# Antibody Fv variants against thiamine biosynthesis protein ThiS

Target, thiamine biosynthesis protein ThiS: MTSSSSVHHSLSATPAPAPAASPAPGSSTHTVSVNGQPRDVAAGTTLDTLVTTLTAAPSGVAAAVNETVVPRAEWPGTLLGEGDRVEVLTAVQGG

Starting Fv, numbered sequentially along each chain: VH: QVQLQESGPGLVKPSQTLSLTCSFSGFSVDASGVLNGWIRQPSGKGLEWLAHILPLNAKGYNPSLKSRLTISKDTSKNQVSLKITSVTAADTAVYFCARGLMAWLSYDSWGQGTLVTVSS VL: DIQMTQSTSSLSASVGDRVTITCRASQSVYGDLNWYQQKPGKAVKLLIYWASNLQSGVPSRFSGSGSGTDYTLTISSLQQEDFATYFCQQSGYTPLTFGQGTKLEIK

The two are predicted to dock like this:
Amino acid sequence: MTSSSSVHHSLSATPAPAPAASPAPGSSTHTVSVNGQPRDVAAGTTLDTLVTTLTAAPSGVAAAVNETVVPRAEWPGTLLGEGDRVEVLTAVQGG
Amino acid sequence: QVQLQESGPGLVKPSQTLSLTCSFSGFSVDASGVLNGWIRQPSGKGLEWLAHILPLNAKGYNPSLKSRLTISKDTSKNQVSLKITSVTAADTAVYFCARGLMAWLSYDSWGQGTLVTVSS
Amino acid sequence: DIQMTQSTSSLSASVGDRVTITCRASQSVYGDLNWYQQKPGKAVKLLIYWASNLQSGVPSRFSGSGSGTDYTLTISSLQQEDFATYFCQQSGYTPLTFGQGTKLEIK
């Protein structure tokens, strides 16, 4: 972690100078919402890949896309697209 | 002492809308990690999952009922409701509400069930 | 839809017997499999969740096992109160689906 890339800065508080680089041609991302927070994911990202990024725990997790529950066996077949709203819900600890 | 109690009309005429309510005591319908759902059982037959609702209003529906289902939650009344539109005799069943754990989509507490008969 | 098949619809046994009930899914459900007990006029009880986890308050004579498409519920020493209908349910795919049930009757 470099001091220039330190997580102490808020992106919304710092107007970016000049040109934010556009993605390269043929490289595409989608912006999704995860628990209300924007996140870019590569095209072809599935729900199981996203959930693995968010939590190391393989159990005690439920997921929904656009207010529809997606059961765990369906996660690998669930592609994320631009504007998808993803909720990742964890079970209460101790239960 | 988790308790679930179904409330329903008993008798509904064909083509009408069936409305069911589940009242909960001993836990909140908004409790973290919990789901609430509806399952039915026609006489002498197996269990058929209808719908469930999770925190943040995430929902699942049985697609075989062709969008006739609406599940909703009223947190101020600690209730979950199910509507089934355009009912026929095939909707005659005992209707159970249930609470469960969202991580496993299992139902660990069930009501006693309420019989709904669809008849002219 | 994932079809859950319980190959035996009715099973006769005596108190003290070891009983095994089987459940087969039409494709792998990856251990997302629950077992329930139903008695006439009573609320359904969860016995086993996630293939092999014993629900709180369920006697230890109940156990679950299996993976992929093939799952079993075992009662190690049958008691009088265990005569009931037993259902498996998969939770890996929408819609959630139940087996047709296995009725356990006194011999």

All structures and outcomes here are computed predictions, and none has been confirmed by experiment.

## 1. Heavy-chain W104Y

Against the starting design, heavy-chain W104Y has the advantage in predicted binding. Trp104, in CDR-H3, has no consistent contact with ThiS, whereas tyrosine grazes target Ser59 and Gly60. The smaller ring may fit more easily beside this loop, though such faint contact is a partial explanation at most. The edit is kept.

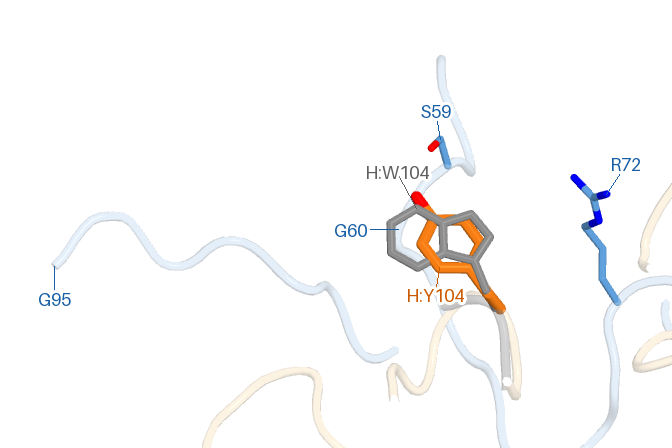
Heavy-chain W104Y, with the old side chain in gray, the new one in orange, and target Ser59, Gly60, Arg72 and Gly95 in blue. Dashes in these pictures mark polar contacts in a single prediction; some don't hold up in repeat predictions, and the text doesn't count them.

## 2. Heavy-chain L54Y

The heavy-chain L54Y variant shows a loss in predicted affinity. Leucine and tyrosine at this CDR-H2 position both rest against target Val69, so the larger residue gains no new partner. A rigid ring with a polar tip may suit this hydrophobic spot less well than an aliphatic side chain. Leu54 stays.

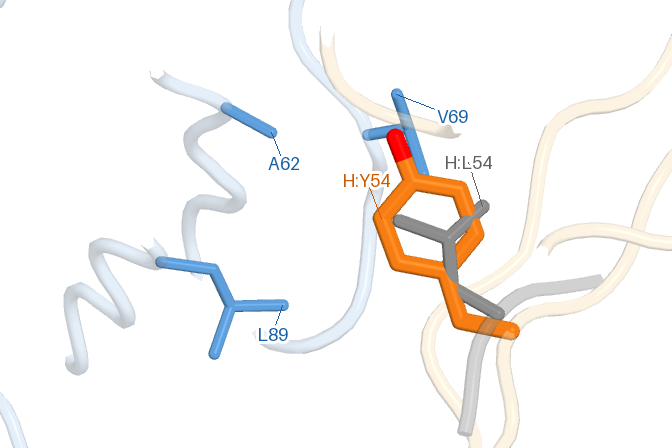
Heavy-chain L54Y with target Ala62, Val69 and Leu89, the old binder overlaid on the new pose.

## 3. Heavy-chain S32Q

In modelled binding, the heavy-chain S32Q variant is essentially unchanged. Ser32, in CDR-H1, brushes target Val92, and the longer glutamine brushes target Leu89 instead. One marginal contact replaces another, and the edit is not kept.

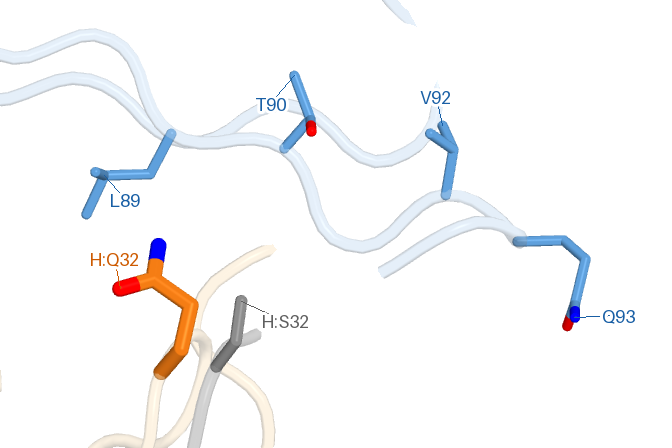
Heavy-chain S32Q with target Leu89, Thr90, Val92 and Gln93.

## 4. Light-chain T94Y

Between light-chain T94Y and the best design so far, predicted binding favors the latter. Thr94, in CDR-L3, forms a hydrogen bond from its backbone to target Glu74. Tyrosine has the same backbone, so its bulk may be the difficulty, but the variant cannot be placed reliably enough to tell. Thr94 stays.

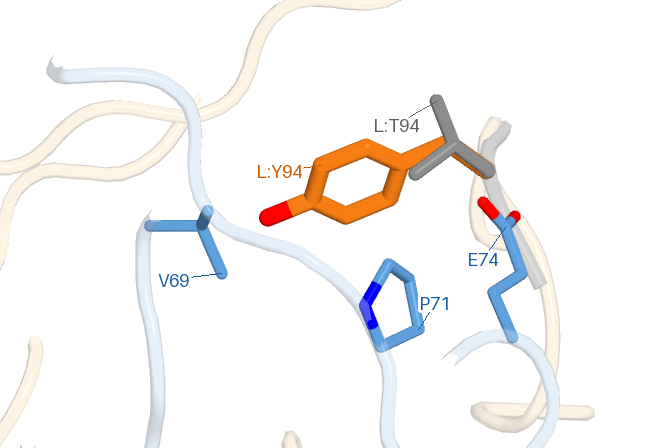
Light-chain T94Y with target Val69, Pro71 and Glu74.

## 5. Heavy-chain L101D

The heavy-chain L101D variant gains predicted affinity. The edit replaces a hydrophobic CDR-H3 side chain with a short acidic one. Neither engages ThiS consistently, so the contacts do not explain the gain, and an indirect effect on loop shape or charge is only a possibility. Asp101 is carried forward.

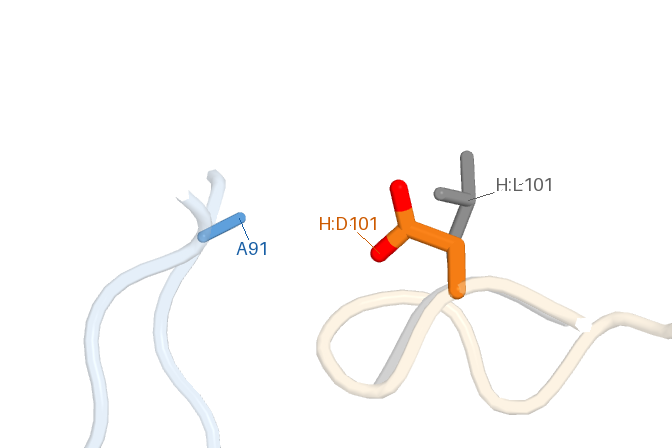
Heavy-chain L101D with target Ala91.

## 6. Heavy-chain K59H

Computed binding is about the same for the heavy-chain K59H variant. Lys59, in CDR-H2, pairs backbone to backbone with target Glu67 and Val69. Histidine keeps those hydrogen bonds, leans against Glu67 and adds a bond to its backbone. Elsewhere, the backbone of light-chain Tyr30 loses a hydrogen bond to target Arg72, which may offset the additions. Lys59 stays.

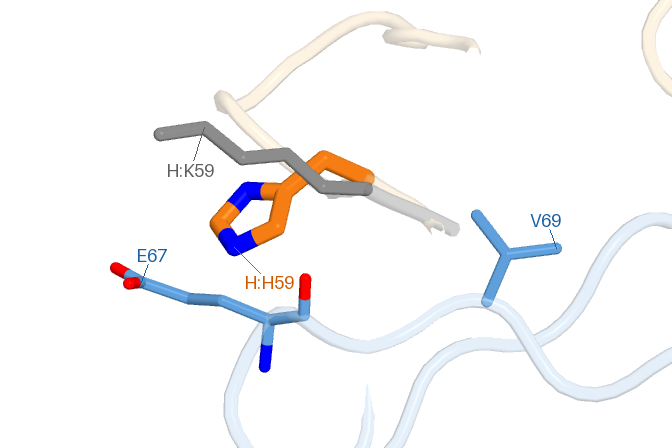
Heavy-chain K59H with target Glu67 and Val69.

## 7. Heavy-chain A58L

Compared with the best design so far, heavy-chain A58L comes out ahead in predicted binding. Ala58, in CDR-H2, only just reaches target Ala64, Glu67 and Val69. Leucine settles against target Ala64, Glu67, Glu87 and Leu89. It probably fills space that a methyl group leaves open, covering both hydrophobic side chains and the nonpolar stems of the glutamates. Leu58 is kept.

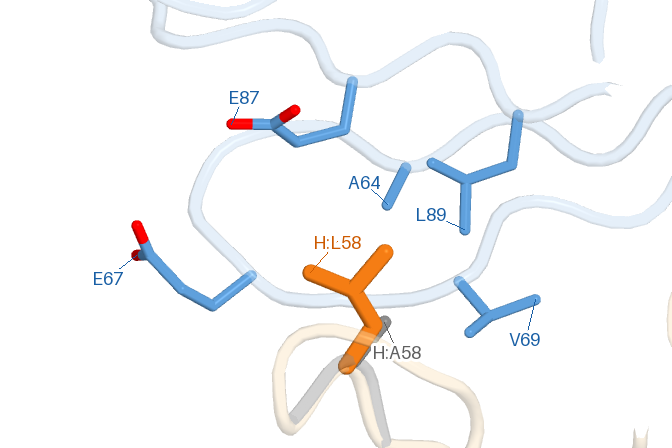
Heavy-chain A58L with target Ala64, Glu67, Val69, Glu87 and Leu89, the old binder overlaid on the new pose.

## 8. Heavy-chain L56K and light-chain Y93I

The variant combining heavy-chain L56K and light-chain Y93I shows no clear change in predicted affinity. In CDR-H2, Leu56 only skims target Glu87 and Leu89, while lysine forms a salt bridge with the first and lies against the second. In CDR-L3, Tyr93 covers target Ala73 and Glu74, but isoleucine reaches only Glu74. Light-chain Thr94 also gains a hydrogen bond to that glutamate. Gains and losses may cancel, although the pair does not show what either edit does alone. Neither is kept from this variant.

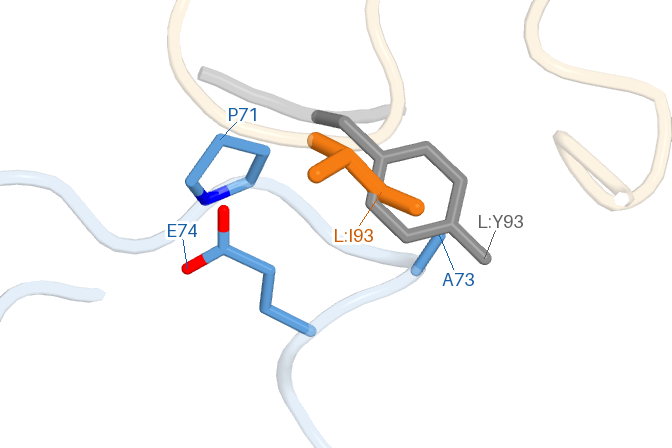
Light-chain Y93I with target Pro71, Ala73 and Glu74.

## 9. Heavy-chain H52F and M102Y

With heavy-chain H52F and M102Y together, modelled binding is about unchanged. In CDR-H2, phenylalanine makes firm contact with target Val69, which His52 scarcely reaches. In CDR-H3, Met102 lies across target Ala62, Leu89, Thr90 and Ala91. Tyrosine keeps the packing with Ala62 and Leu89 and hydrogen-bonds to the Thr90 backbone, but gives up Ala91.

Light-chain Thr94 gains contact with target Pro71 and a hydrogen bond to target Glu74, while heavy-chain Ala103 loses target Val61. The interface appears to rearrange without net benefit, and both edits are dropped.

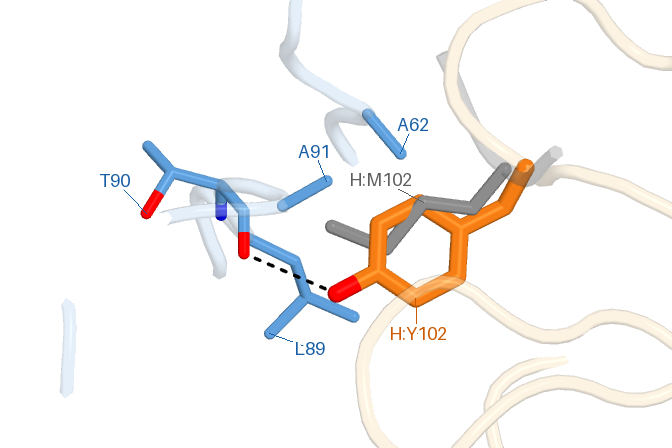
Heavy-chain M102Y with target Ala62, Leu89, Thr90 and Ala91.

## 10. Heavy-chain M102S

The heavy-chain M102S variant loses predicted affinity. Where methionine covers target Ala62, Leu89, Thr90 and Ala91, serine misses Leu89 and makes only glancing contact with the rest. A short polar side chain probably leaves this largely nonpolar patch uncovered. The tie in the variant containing Tyr102 is also consistent with a need for bulk here. Met102 stays.

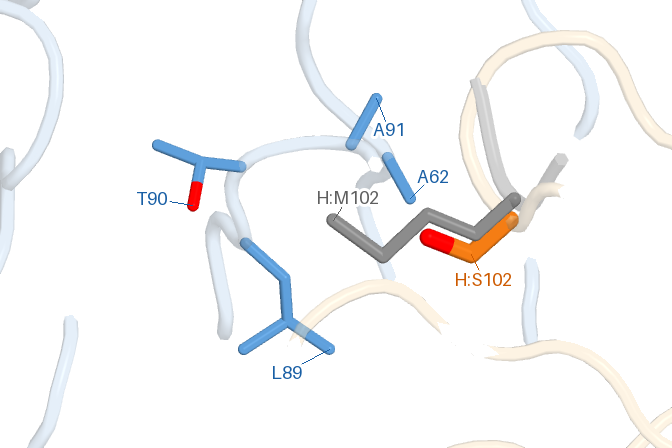
Heavy-chain M102S with target Ala62, Leu89, Thr90 and Ala91.

## 11. Heavy-chain K59Y

Heavy-chain K59Y and the best design so far roughly tie in predicted binding. Tyrosine preserves the backbone hydrogen bonds to target Glu67 and Val69 and adds packing against Glu67. Since lysine, histidine and tyrosine fare alike, this position seems to contribute mainly through its backbone. Lys59 stays.

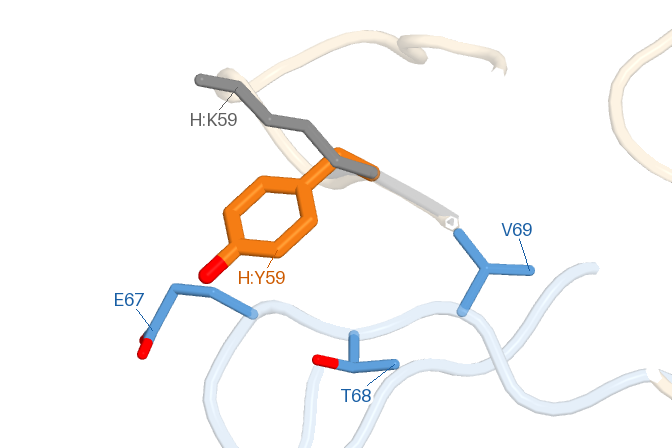
Heavy-chain K59Y with target Glu67, Thr68 and Val69.

## 12. Light-chain S91R

The light-chain S91R variant shows a large loss in predicted affinity. Ser91, in CDR-L3, lies just within reach of target Pro71, and the arginine variant has no dependable modelled position on ThiS. A long, positively charged side chain may crowd the site or repel target Arg72, but there are no reliable contacts to confirm either idea. The edit is dropped.

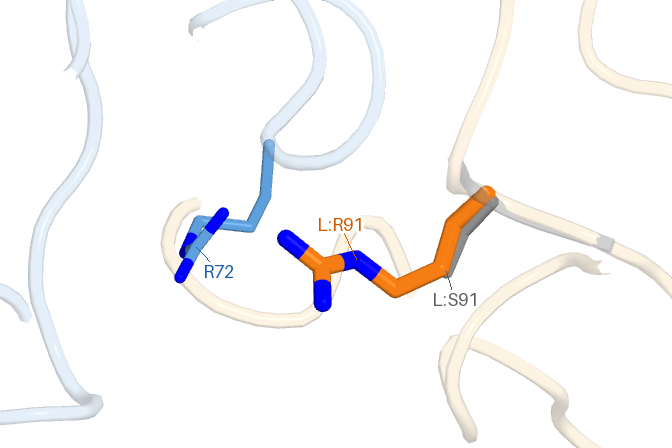
Light-chain S91R with target Arg72.

## 13. Light-chain G92L and Y93R

Computed binding is severely impaired in the variant with light-chain G92L and Y93R. Before the edits, Gly92 hydrogen-bonds backbone to backbone with target Ala73, and Tyr93 rests on target Ala73 and Glu74. Afterward, the arrangement of the complex is uncertain. Leucine may obstruct the close backbone approach, and arginine removes an aromatic surface, but the loss cannot be assigned to either alone. Both are dropped.

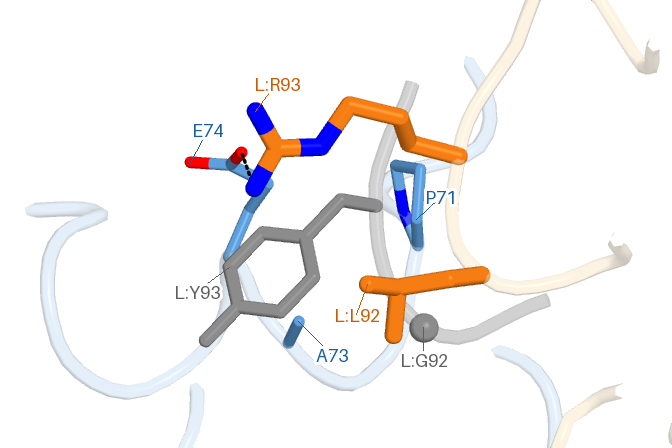
Light-chain G92L and Y93R with target Pro71, Ala73 and Glu74.

## 14. Light-chain G92M

Against light-chain G92M, the best design so far holds a large advantage in predicted binding. The variant cannot be positioned with confidence, so the fate of the backbone bond to target Ala73 is unknown. Here, replacing Gly92 is enough by itself to cause a large loss. Having no side chain, glycine probably permits a close approach or a loop conformation that methionine cannot. Gly92 stays.

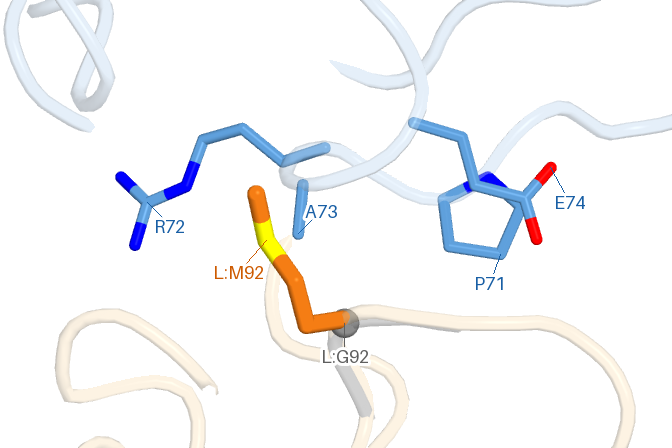
Light-chain G92M with target Pro71, Arg72, Ala73 and Glu74, the variant overlaid on the earlier design's pose.

## 15. Heavy-chain L54I and L56K

The variant combining heavy-chain L54I and L56K shows a gain in predicted affinity. Ile54 keeps leucine's contact with target Val69 and also reaches target Leu89. Lys56 turns faint contacts with target Glu87 and Leu89 into close packing and a salt bridge to Glu87. Its hydrocarbon stem and charged tip plausibly suit these neighboring hydrophobic and acidic residues. Light-chain Tyr30 meanwhile loses contact with target Ala73.

L56K also appears in the tied variant 8, but neither edit is tested alone, so the credit belongs to the pair. Both are kept.

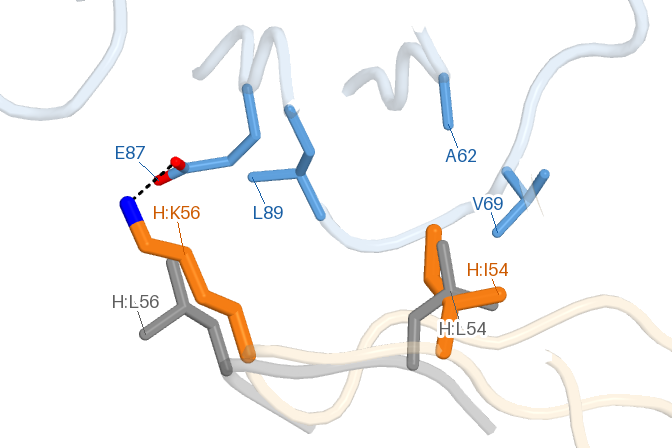
Heavy-chain L54I and L56K with target Ala62, Val69, Glu87 and Leu89.

## 16. Light-chain S91K

In modelled binding, the light-chain S91K variant is greatly impaired. Lysine, like serine, only grazes target Pro71, but the salt bridge between light-chain Asp32 and target Arg72 disappears. The new positive charge may compete for Asp32 or displace Arg72, which would also fit the result for S91R. Ser91 stays.

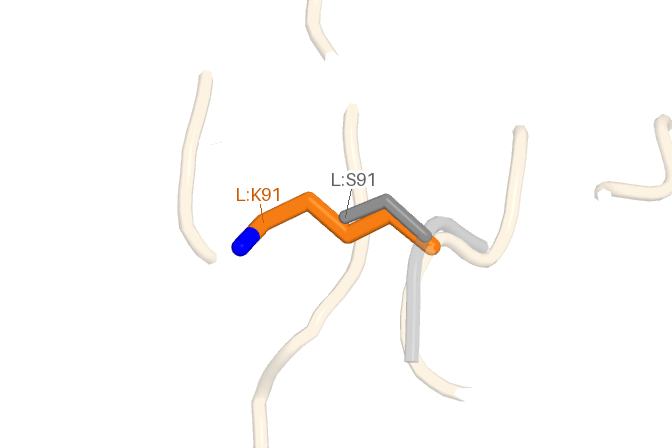
Light-chain S91K, with no target residue near enough to be drawn.

## 17. Heavy-chain D101A and light-chain G92V

The variant combining heavy-chain D101A and light-chain G92V shows a large loss in predicted affinity. Beforehand, heavy-chain Asp101 has no stable target contact, while light-chain Gly92 bonds to the backbone of target Ala73. The variant's structure is too uncertain to supply new contacts. The other Gly92 replacements make valine the likelier cause, but removing the previously favorable Asp101 may contribute. Neither edit is kept.

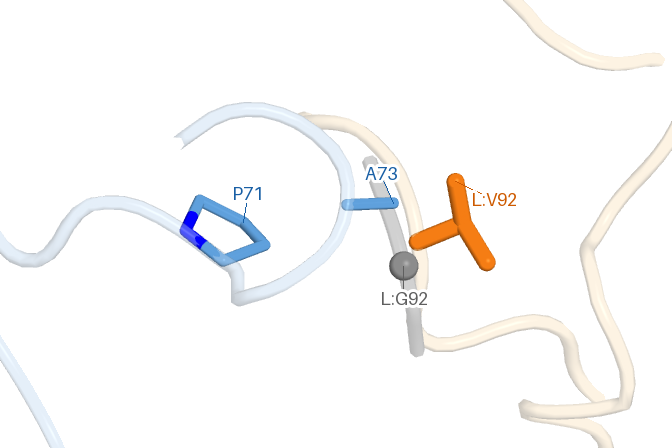
Light-chain G92V with target Pro71 and Ala73.

## Final design

The best design overall is variant 15, which carries heavy-chain L54I, L56K, A58L, L101D and W104Y with an unchanged light chain. Its predicted binding is far better than that of the starting design, and its interface is modelled with confidence.

Final sequences: VH: QVQLQESGPGLVKPSQTLSLTCSFSGFSVDASGVLNGWIRQPSGKGLEWLAHIIPKNLKGYNPSLKSRLTISKDTSKNQVSLKITSVTAADTAVYFCARGDMAYLSYDSWGQGTLVTVSS VL: DIQMTQSTSSLSASVGDRVTITCRASQSVYGDLNWYQQKPGKAVKLLIYWASNLQSGVPSRFSGSGSGTDYTLTISSLQQEDFATYFCQQSGYTPLTFGQGTKLEIK

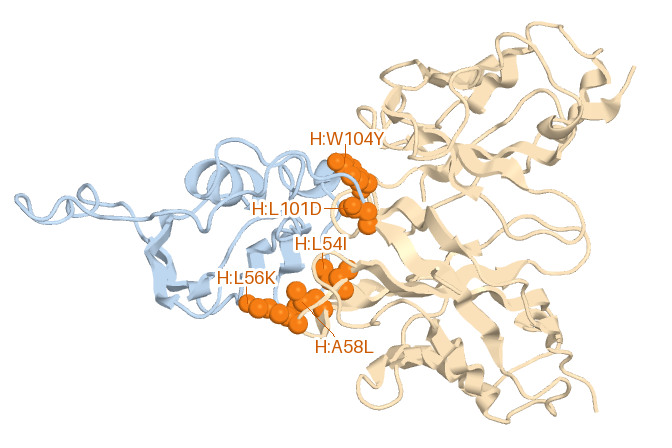
The whole final complex, with ThiS in pale blue, the Fv in pale orange and side chains that differ from the start as orange spheres.

## What ThiS wants from a binder

The predictions favor nonpolar coverage of target Ala62, Ala64, Val69 and Leu89. Heavy-chain Leu58 outperforms alanine, and heavy-chain Met102 outperforms serine. Heavy-chain Ile54 and Lys56 are favored as a pair, extending the coverage and adding a salt bridge to target Glu87. Heavy-chain position 59 supplies backbone hydrogen bonds to target Glu67 and Val69 and accepts lysine, histidine or tyrosine. Heavy-chain Asp101 and Tyr104 are also preferred, despite little or no direct contact.

Along target Pro71 to Glu74, the predictions favor preserving the light-chain arrangement: an acidic Asp32 facing target Arg72, a small Ser91, and Gly92 and Thr94 bonding through their backbones to target Ala73 and Glu74, with Tyr93 packed alongside.

The predictions argue against tyrosine at heavy-chain position 54 or light-chain position 94, and against shortening heavy-chain Met102 to serine. They argue most strongly against long, positively charged side chains at light-chain position 91 and bulky replacements for light-chain Gly92.